The target is a DUF4240 domain-containing protein from Enterocloster, and the sequence shown may be just one domain of it.

Target sequence: MDKDNEVKKERKYYTSGPGKPPIFIQAILYEKKMSAIDFFHLTDACLDWEKQGDDIAVIEPLVTLLAAWGDDLIFAFHDTMAELLYSLDTQKIAGDIYKDRSFSADEFLYIRCAALINSKRYYNDIVSGRRKLKGSLSFESILSVPAFAWARVHGKPENEYPHTTKYCYETMSNIEGWKGKTERED

Its site spans helices and adjoining loops. It offers hydrophobic side chains (F24, L42, L65, W69), a histidine (H41), acids (D38, D44, D48, E50) and a basic pair (K120, R121). The binder is a helical minibinder of 63 residues.

Starting design: MREEILEKMKKLADNPDGFNELFSLLFAFLKIAEEENGDDFDDDEDVKKVKEIFRKYRRKYLK

In silico complex, binder last:
Amino acid sequence: MDKDNEVKKERKYYTSGPGKPPIFIQAILYEKKMSAIDFFHLTDACLDWEKQGDDIAVIEPLVTLLAAWGDDLIFAFHDTMAELLYSLDTQKIAGDIYKDRSFSADEFLYIRCAALINSKRYYNDIVSGRRKLKGSLSFESILSVPAFAWARVHGKPENEYPHTTKYCYETMSNIEGWKGKTERED
Amino acid sequence: MREEILEKMKKLADNPDGFNELFSLLFAFLKIAEEENGDDFDDDEDVKKVKEIFRKYRRKYLK
């Protein structure tokens, strides 16, 4: 029996105290838009990789942080995540992974998610072509973060999550990325 | 400027009610470092220090 741990459980993850949110959160709430820089700082700071092996525990600090300041932060985070995933949804990047193995649309999405939780440098190197996306790394659970945060704010089931992102990130949704052409529009 | 943020974070490291301010200072520091060093900002020793301060705080006061 481990009585010491149970007695010390009174501390909670409380980020919604009185007063103003951090200035960068205020800016996101005002613009209803999250920069890629802020996105990567959030994932770097708030994913608990000491809990690796338990994805729910890994994402918990990020879910708690997003829930602290409500829907506009959650939706802005989700929109930026979707845009970053959409930009990785290309035939070239998939080709680096699926040269000698069967393509899986769902697997490719989860591998793209790993690029969001590593570092901004890793992501930018992949997008620029300086580095190949590693097919051995995936992290599907980042996709659950917005709905989990929203459910916590509202006391409702995650499947009632109402937001539709500006970019669709399902594999092959980025039509231009799968036709082998670059954007040439005036 | 970065030195002031680092010193404030060190003072907040033992204050269980300081999460919002500590988190705000972390992001301010990281933004400055990225503006100065680009994507190589993670190689900065002070960036490593502020991240470790925040991780220790999270482990100490948060689930």

Structures and outcomes are computed, not measured, with each binding change reflecting how a prediction model rates the variant's interface. Every swap is made in the binder, on the working design, meaning the best so far.

## Trial 1: positions 23 and 27

With F23->H and F27->W, computed binding goes down sharply. Binder F23 rests against target F24, L42, C46 and L65, and its helix neighbour F27 against target F24, H41 and L42. The variant cannot be placed reliably. Histidine may be too polar for this patch, or tryptophan too bulky.

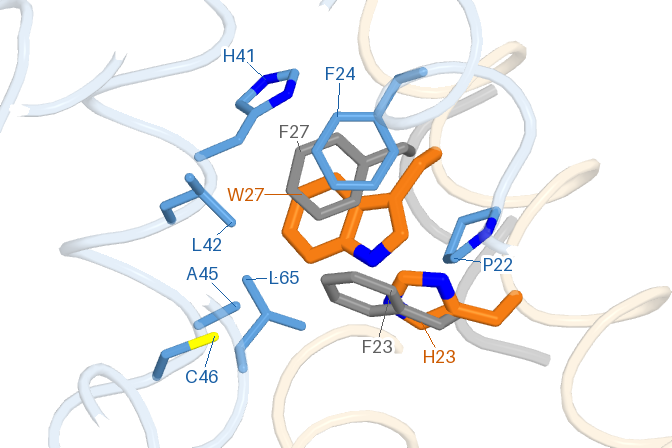
F23->H and F27->W near target F24, H41, L42 and L65, with old side chains gray, new ones orange and target residues blue. These views use one predicted model apiece and draw its polar contacts as dashes; the description keeps to bonds found in a majority of the models.

## Trial 2: positions 51, 55 and 63

A variant carrying K51->Q, R55->Q and K63->N is predicted to bind worse. Binder K51, on the third helix, forms a salt bridge with target D44, while R55 and K63 only graze the target. No dependable pose emerges, but losing positive charge beside an acidic surface is a plausible cost.

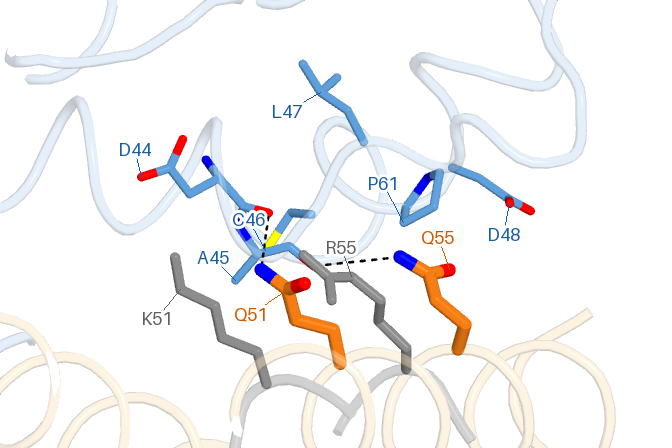
R55->Q and K51->Q near target D44, A45 and D48.

## Trial 3: positions 20 and 31

N20->Q and K31->E lower computed binding. Both sit on the second helix, N20 brushing target G17, P22 and W69, and K31 brushing target H41. These faint contacts do not explain the drop, and the new pose is uncertain.

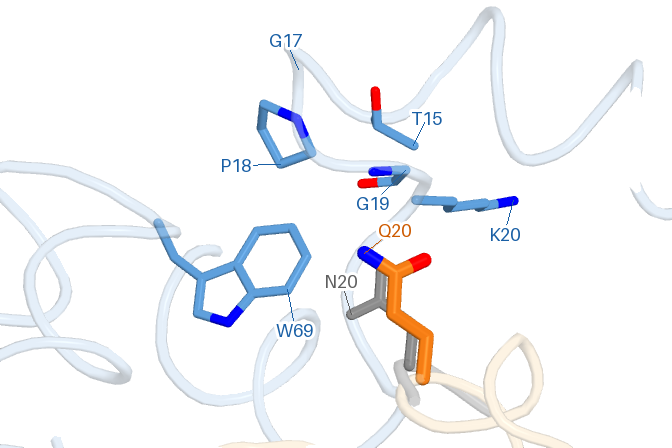
N20->Q near target G17, K20 and W69.

## Trial 4: positions 27 and 59

After F27->L and R59->N, the binder is predicted to bind worse. Leucine removes the ring lying on target F24, H41 and L42, and asparagine cannot replace R59's salt bridge to target E50. Without a trustworthy pose, either could be responsible.

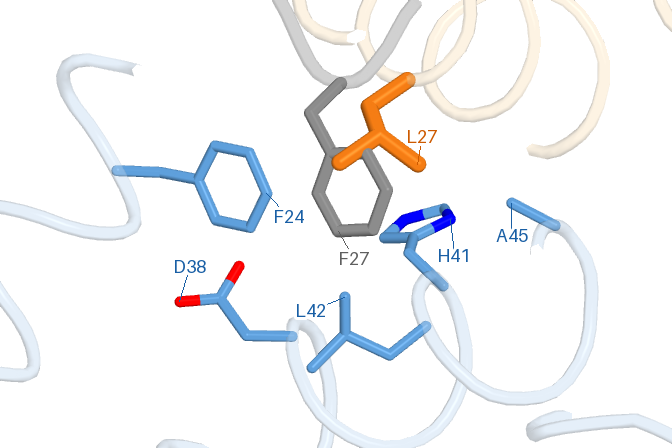
F27->L near target F24, H41 and L42.

## Trial 5: positions 43 and 55

D43->N and R55->K leave computed binding about level. Binder loop residue 43 gives up its salt bridge to target R121 and keeps no stable contact. K55 gains a bridge to target E50, where the arginine only skimmed target D44. The two effects may cancel, and the working design stays.

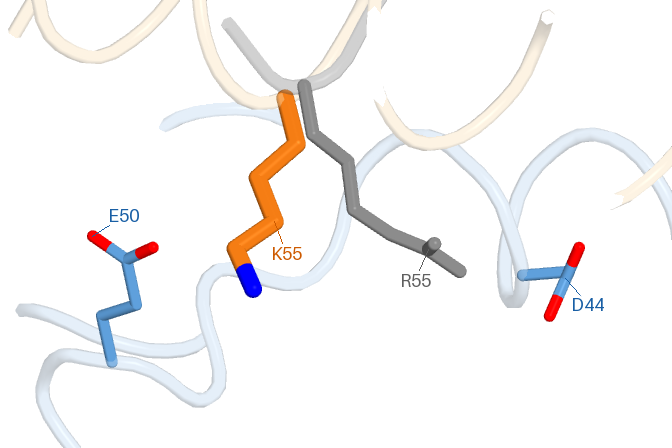
R55->K near target D44 and E50.

## Trial 6: positions 26, 34 and 58

Combining L26->A, E34->G and R58->K sends computed binding far down. Binder L26 hardly reaches target A45, but E34 lies on target I37, hydrogen-bonds to H41 and pairs with K120. Binder R58 engages target A45, D48 and P61. The variant has no clear pose. Glycine removes E34's whole side chain and may loosen the helix, making it a likely contributor.

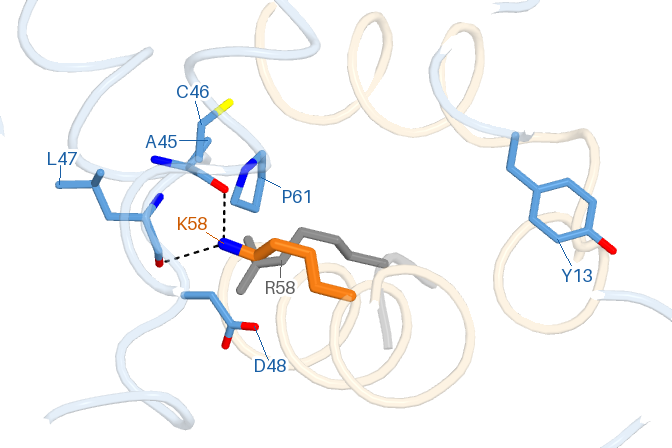
R58->K near target A45, D48 and P61.

## Trial 7: positions 23, 24 and 51

With F23->Y, S24->D and K51->Y, the design is predicted to bind much worse. The new placement is unreliable, but Y23 would bring a hydroxyl into the hydrophobic patch, and Y51 cannot form a salt bridge with target D44. Binder position 24, in light contact with target P22 and I23, also acquires a charge.

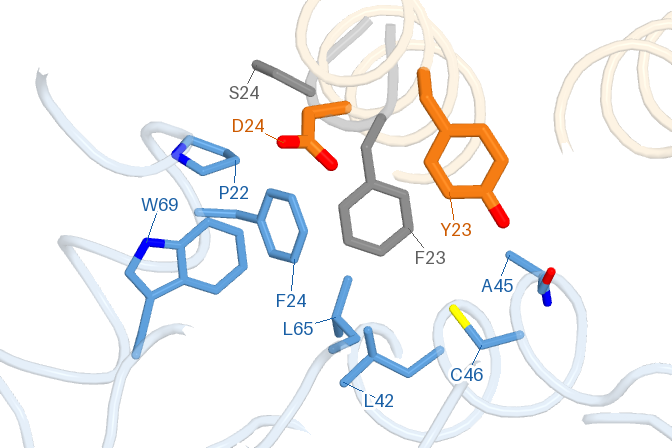
F23->Y and S24->D, laid onto the earlier design's pose, near target P22, F24 and L65.

## Trial 8: positions 54 and 61

Computed binding falls with F54->V and Y61->D. On the binder's third helix, F54 covers target A45 and Y61 just reaches target R11. The pose is unresolved, though removing both rings could weaken packing against the target or within the binder.

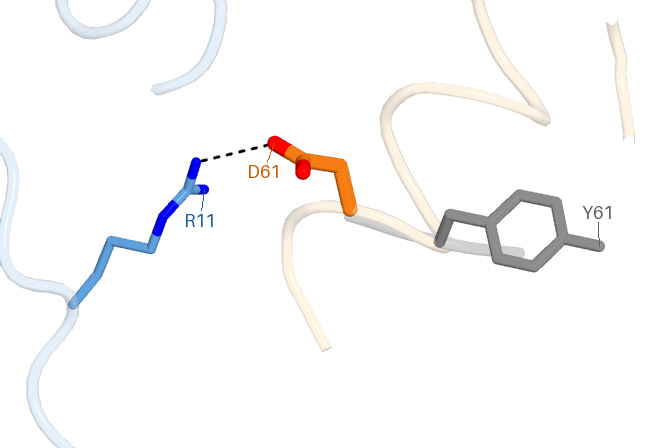
Y61->D near target R11.

## Trial 9: positions 26 and 63

The pair L26->T and K63->R is predicted to bind worse. Binder L26 and the terminal K63 make only glancing contacts, and the variant has no firm pose, so contacts offer no explanation. Threonine, a poorer helix former than leucine, might unsettle the second helix.

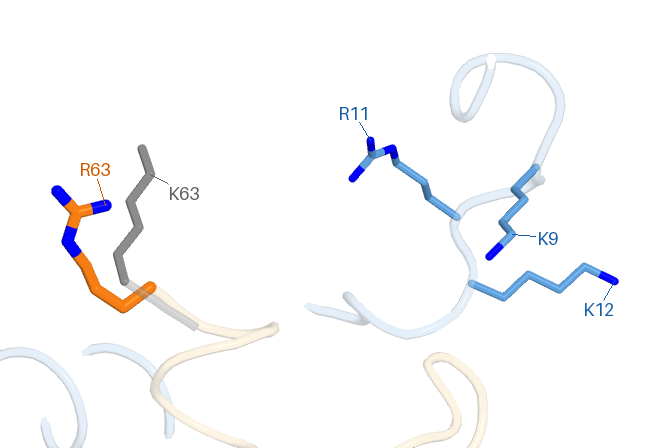
K63->R near target K9, R11 and K12.

## Trial 10: positions 19 and 59

F19->I and R59->H bring computed binding down. Binder F19 leans on target Y13, and R59 pairs with target E50. The new contacts are uncertain, but isoleucine lacks the flat aromatic face, and the shorter, mostly neutral histidine is a poor partner for glutamate.

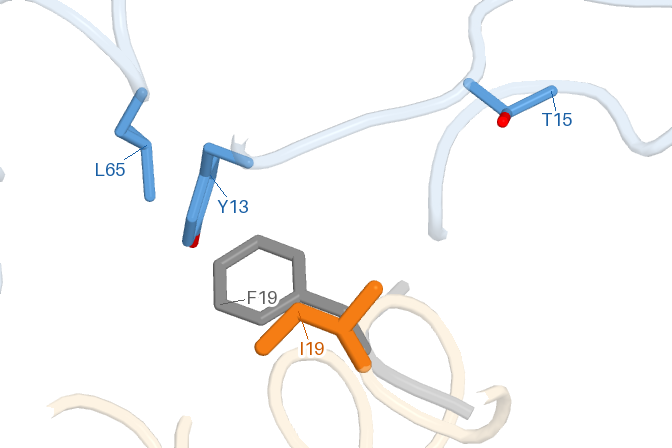
F19->I near target Y13, T15 and L65.

## Trial 11: positions 34 and 51

With E34->M and K51->Q, computed binding drops steeply. The swaps remove the charges that pair with target K120 and D44, and no convincing pose remains. Both trials that replace binder E34 show large losses, suggesting its acid matters, though neither tests it alone.

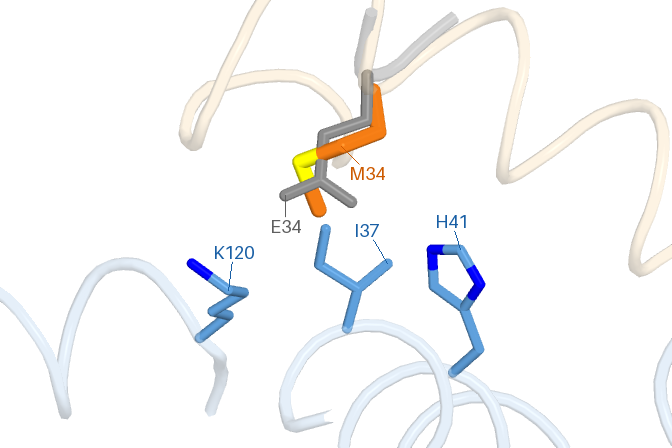
E34->M near target I37, H41 and K120.

## Trial 12: positions 23, 55 and 58

Carrying F23->L, R55->Q and R58->L, the binder is predicted to bind better, and this becomes the working design. The pose shifts. Binder L23 keeps target F24 and L65 but trades L42 and C46 for P22 and W69. Q55 hydrogen-bonds to the backbone of target A45 and L47, while L58 stays on target P61 without arginine's bonds to A45 and D48.

Binder F19 also reaches target W69 and N20 bonds to the target K20 backbone, although F54 and R59 lose some packing and D42 approaches the like-charged target D44. A smaller, still nonpolar residue 23 may let the helix reseat. No swap earns sole credit, and R55->Q also features in the decline of trial 2.

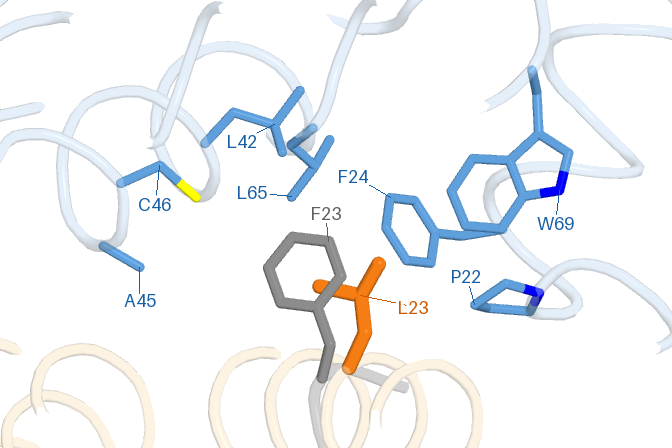
F23->L near target P22, F24, L65 and W69.

## Trial 13: positions 41 and 42

Computed binding is essentially unchanged by F41->Y and D42->L, so neither is kept. In the binder loop, residue 41 goes from resting on target H41 to hydrogen-bonding with D44. L42 replaces a like-charge encounter with packing on target D44 and S119. Binder K51, however, exchanges its D44 salt bridge for a backbone hydrogen bond, perhaps offsetting those gains.

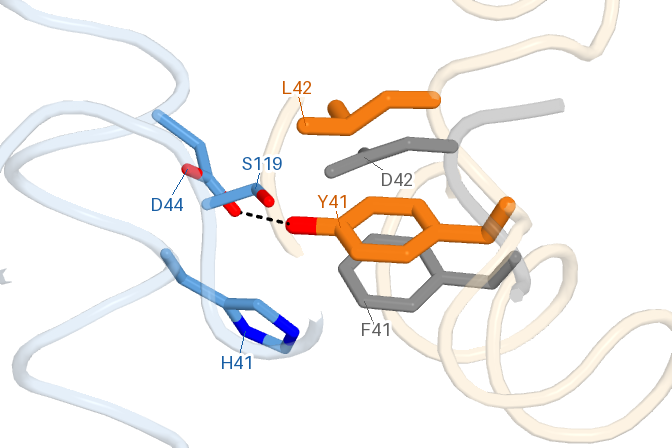
D42->L and F41->Y near target H41, D44 and S119.

## Trial 14: positions 27 and 30

F27->V and L30->Y raise computed binding greatly, and both join the working design. Binder F27 had spread across target F24, D38, H41 and L42, whereas valine touches only F24. Y30 extends leucine's contact with target H41 to D44 and A45, and hydrogen-bonds to D44. Binder K31 gains a salt bridge to target D38, and both K31 and E34 settle against H41.

Shrinking one side chain may make room for the larger one a helical turn away. Since F27->L accompanies a loss in trial 4, shrinking alone may not suffice.

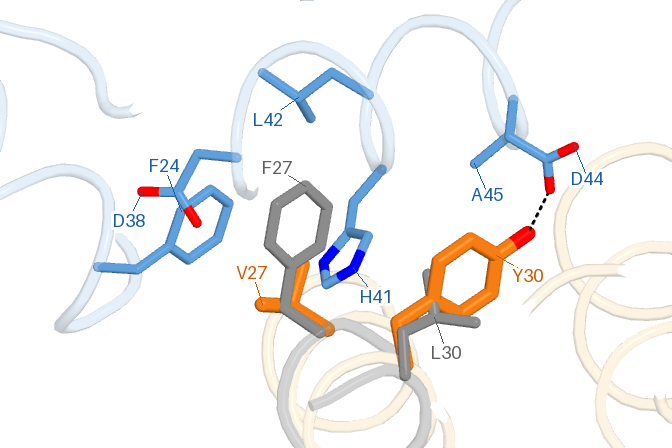
F27->V and L30->Y near target F24, H41, D44 and A45.

## Trial 15: positions 30 and 31

With Y30->F and K31->R, the design is predicted to bind far worse. Binder F30 still covers target H41 and A45 but loses D44 and its hydrogen bond. R31 keeps the bridge to target D38 yet leaves H41, and binder E34 loses target I37 and H41. A new backbone bond from binder D39 to target R121 does not compensate. The missing hydroxyl is a likely cause, though the bulkier arginine may share responsibility.

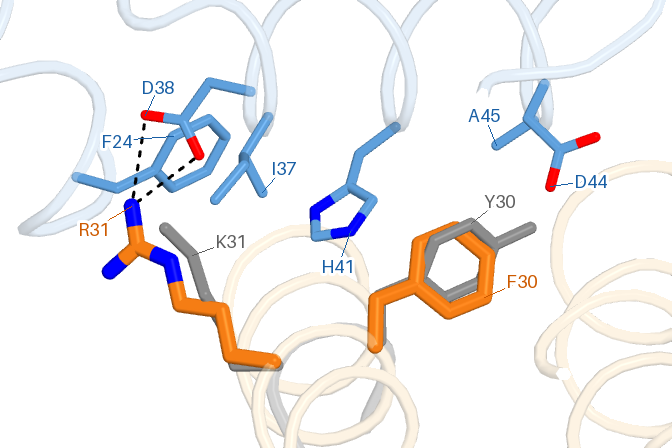
Y30->F and K31->R near target D38, H41 and D44.

## The final design

The best design overall comes from trial 14 and carries F23->L, F27->V, L30->Y, R55->Q and R58->L. It is predicted to bind far better than the start, with a confidently modelled interface.

Final sequence: MREEILEKMKKLADNPDGFNELLSLLVAFYKIAEEENGDDFDDDEDVKKVKEIFQKYLRKYLK

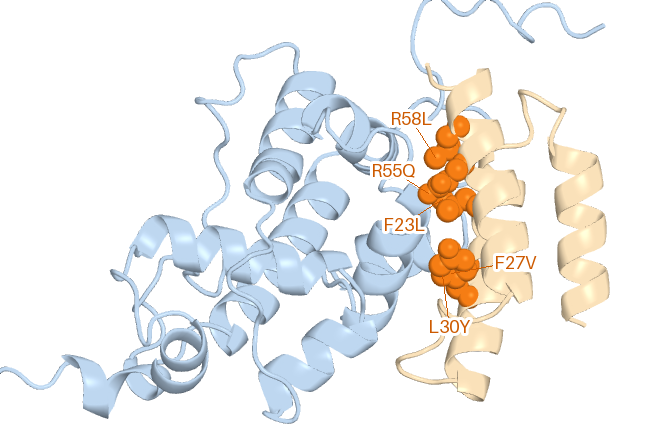
The final complex, with the target pale blue, the binder pale orange and side chains that differ from the start as orange spheres.

## What this target wants

Along the binder's second helix, the predictions favor leucine at 23 against target P22, F24, L65 and W69, and a compact valine at 27 paired with tyrosine at 30, whose hydroxyl can reach target D44. K31 and E34 flank target H41 and pair with D38 and K120. In the following loop, acids at 39 and 40 meet the target's basic K120 and R121.

On the third helix, the favored arrangement is lysine at 51 for target D44, glutamine at 55 for the A45 and L47 backbone, leucine at 58 on P61, and arginine at 59 for D48 and E50.

The predictions argue against polar rings at 23, tryptophan at 27, and removing the hydroxyl at 30 or the charges at 34, 51 and 59. Every trial combines swaps, so these preferences are inferences about single positions and may depend on the neighbouring residues.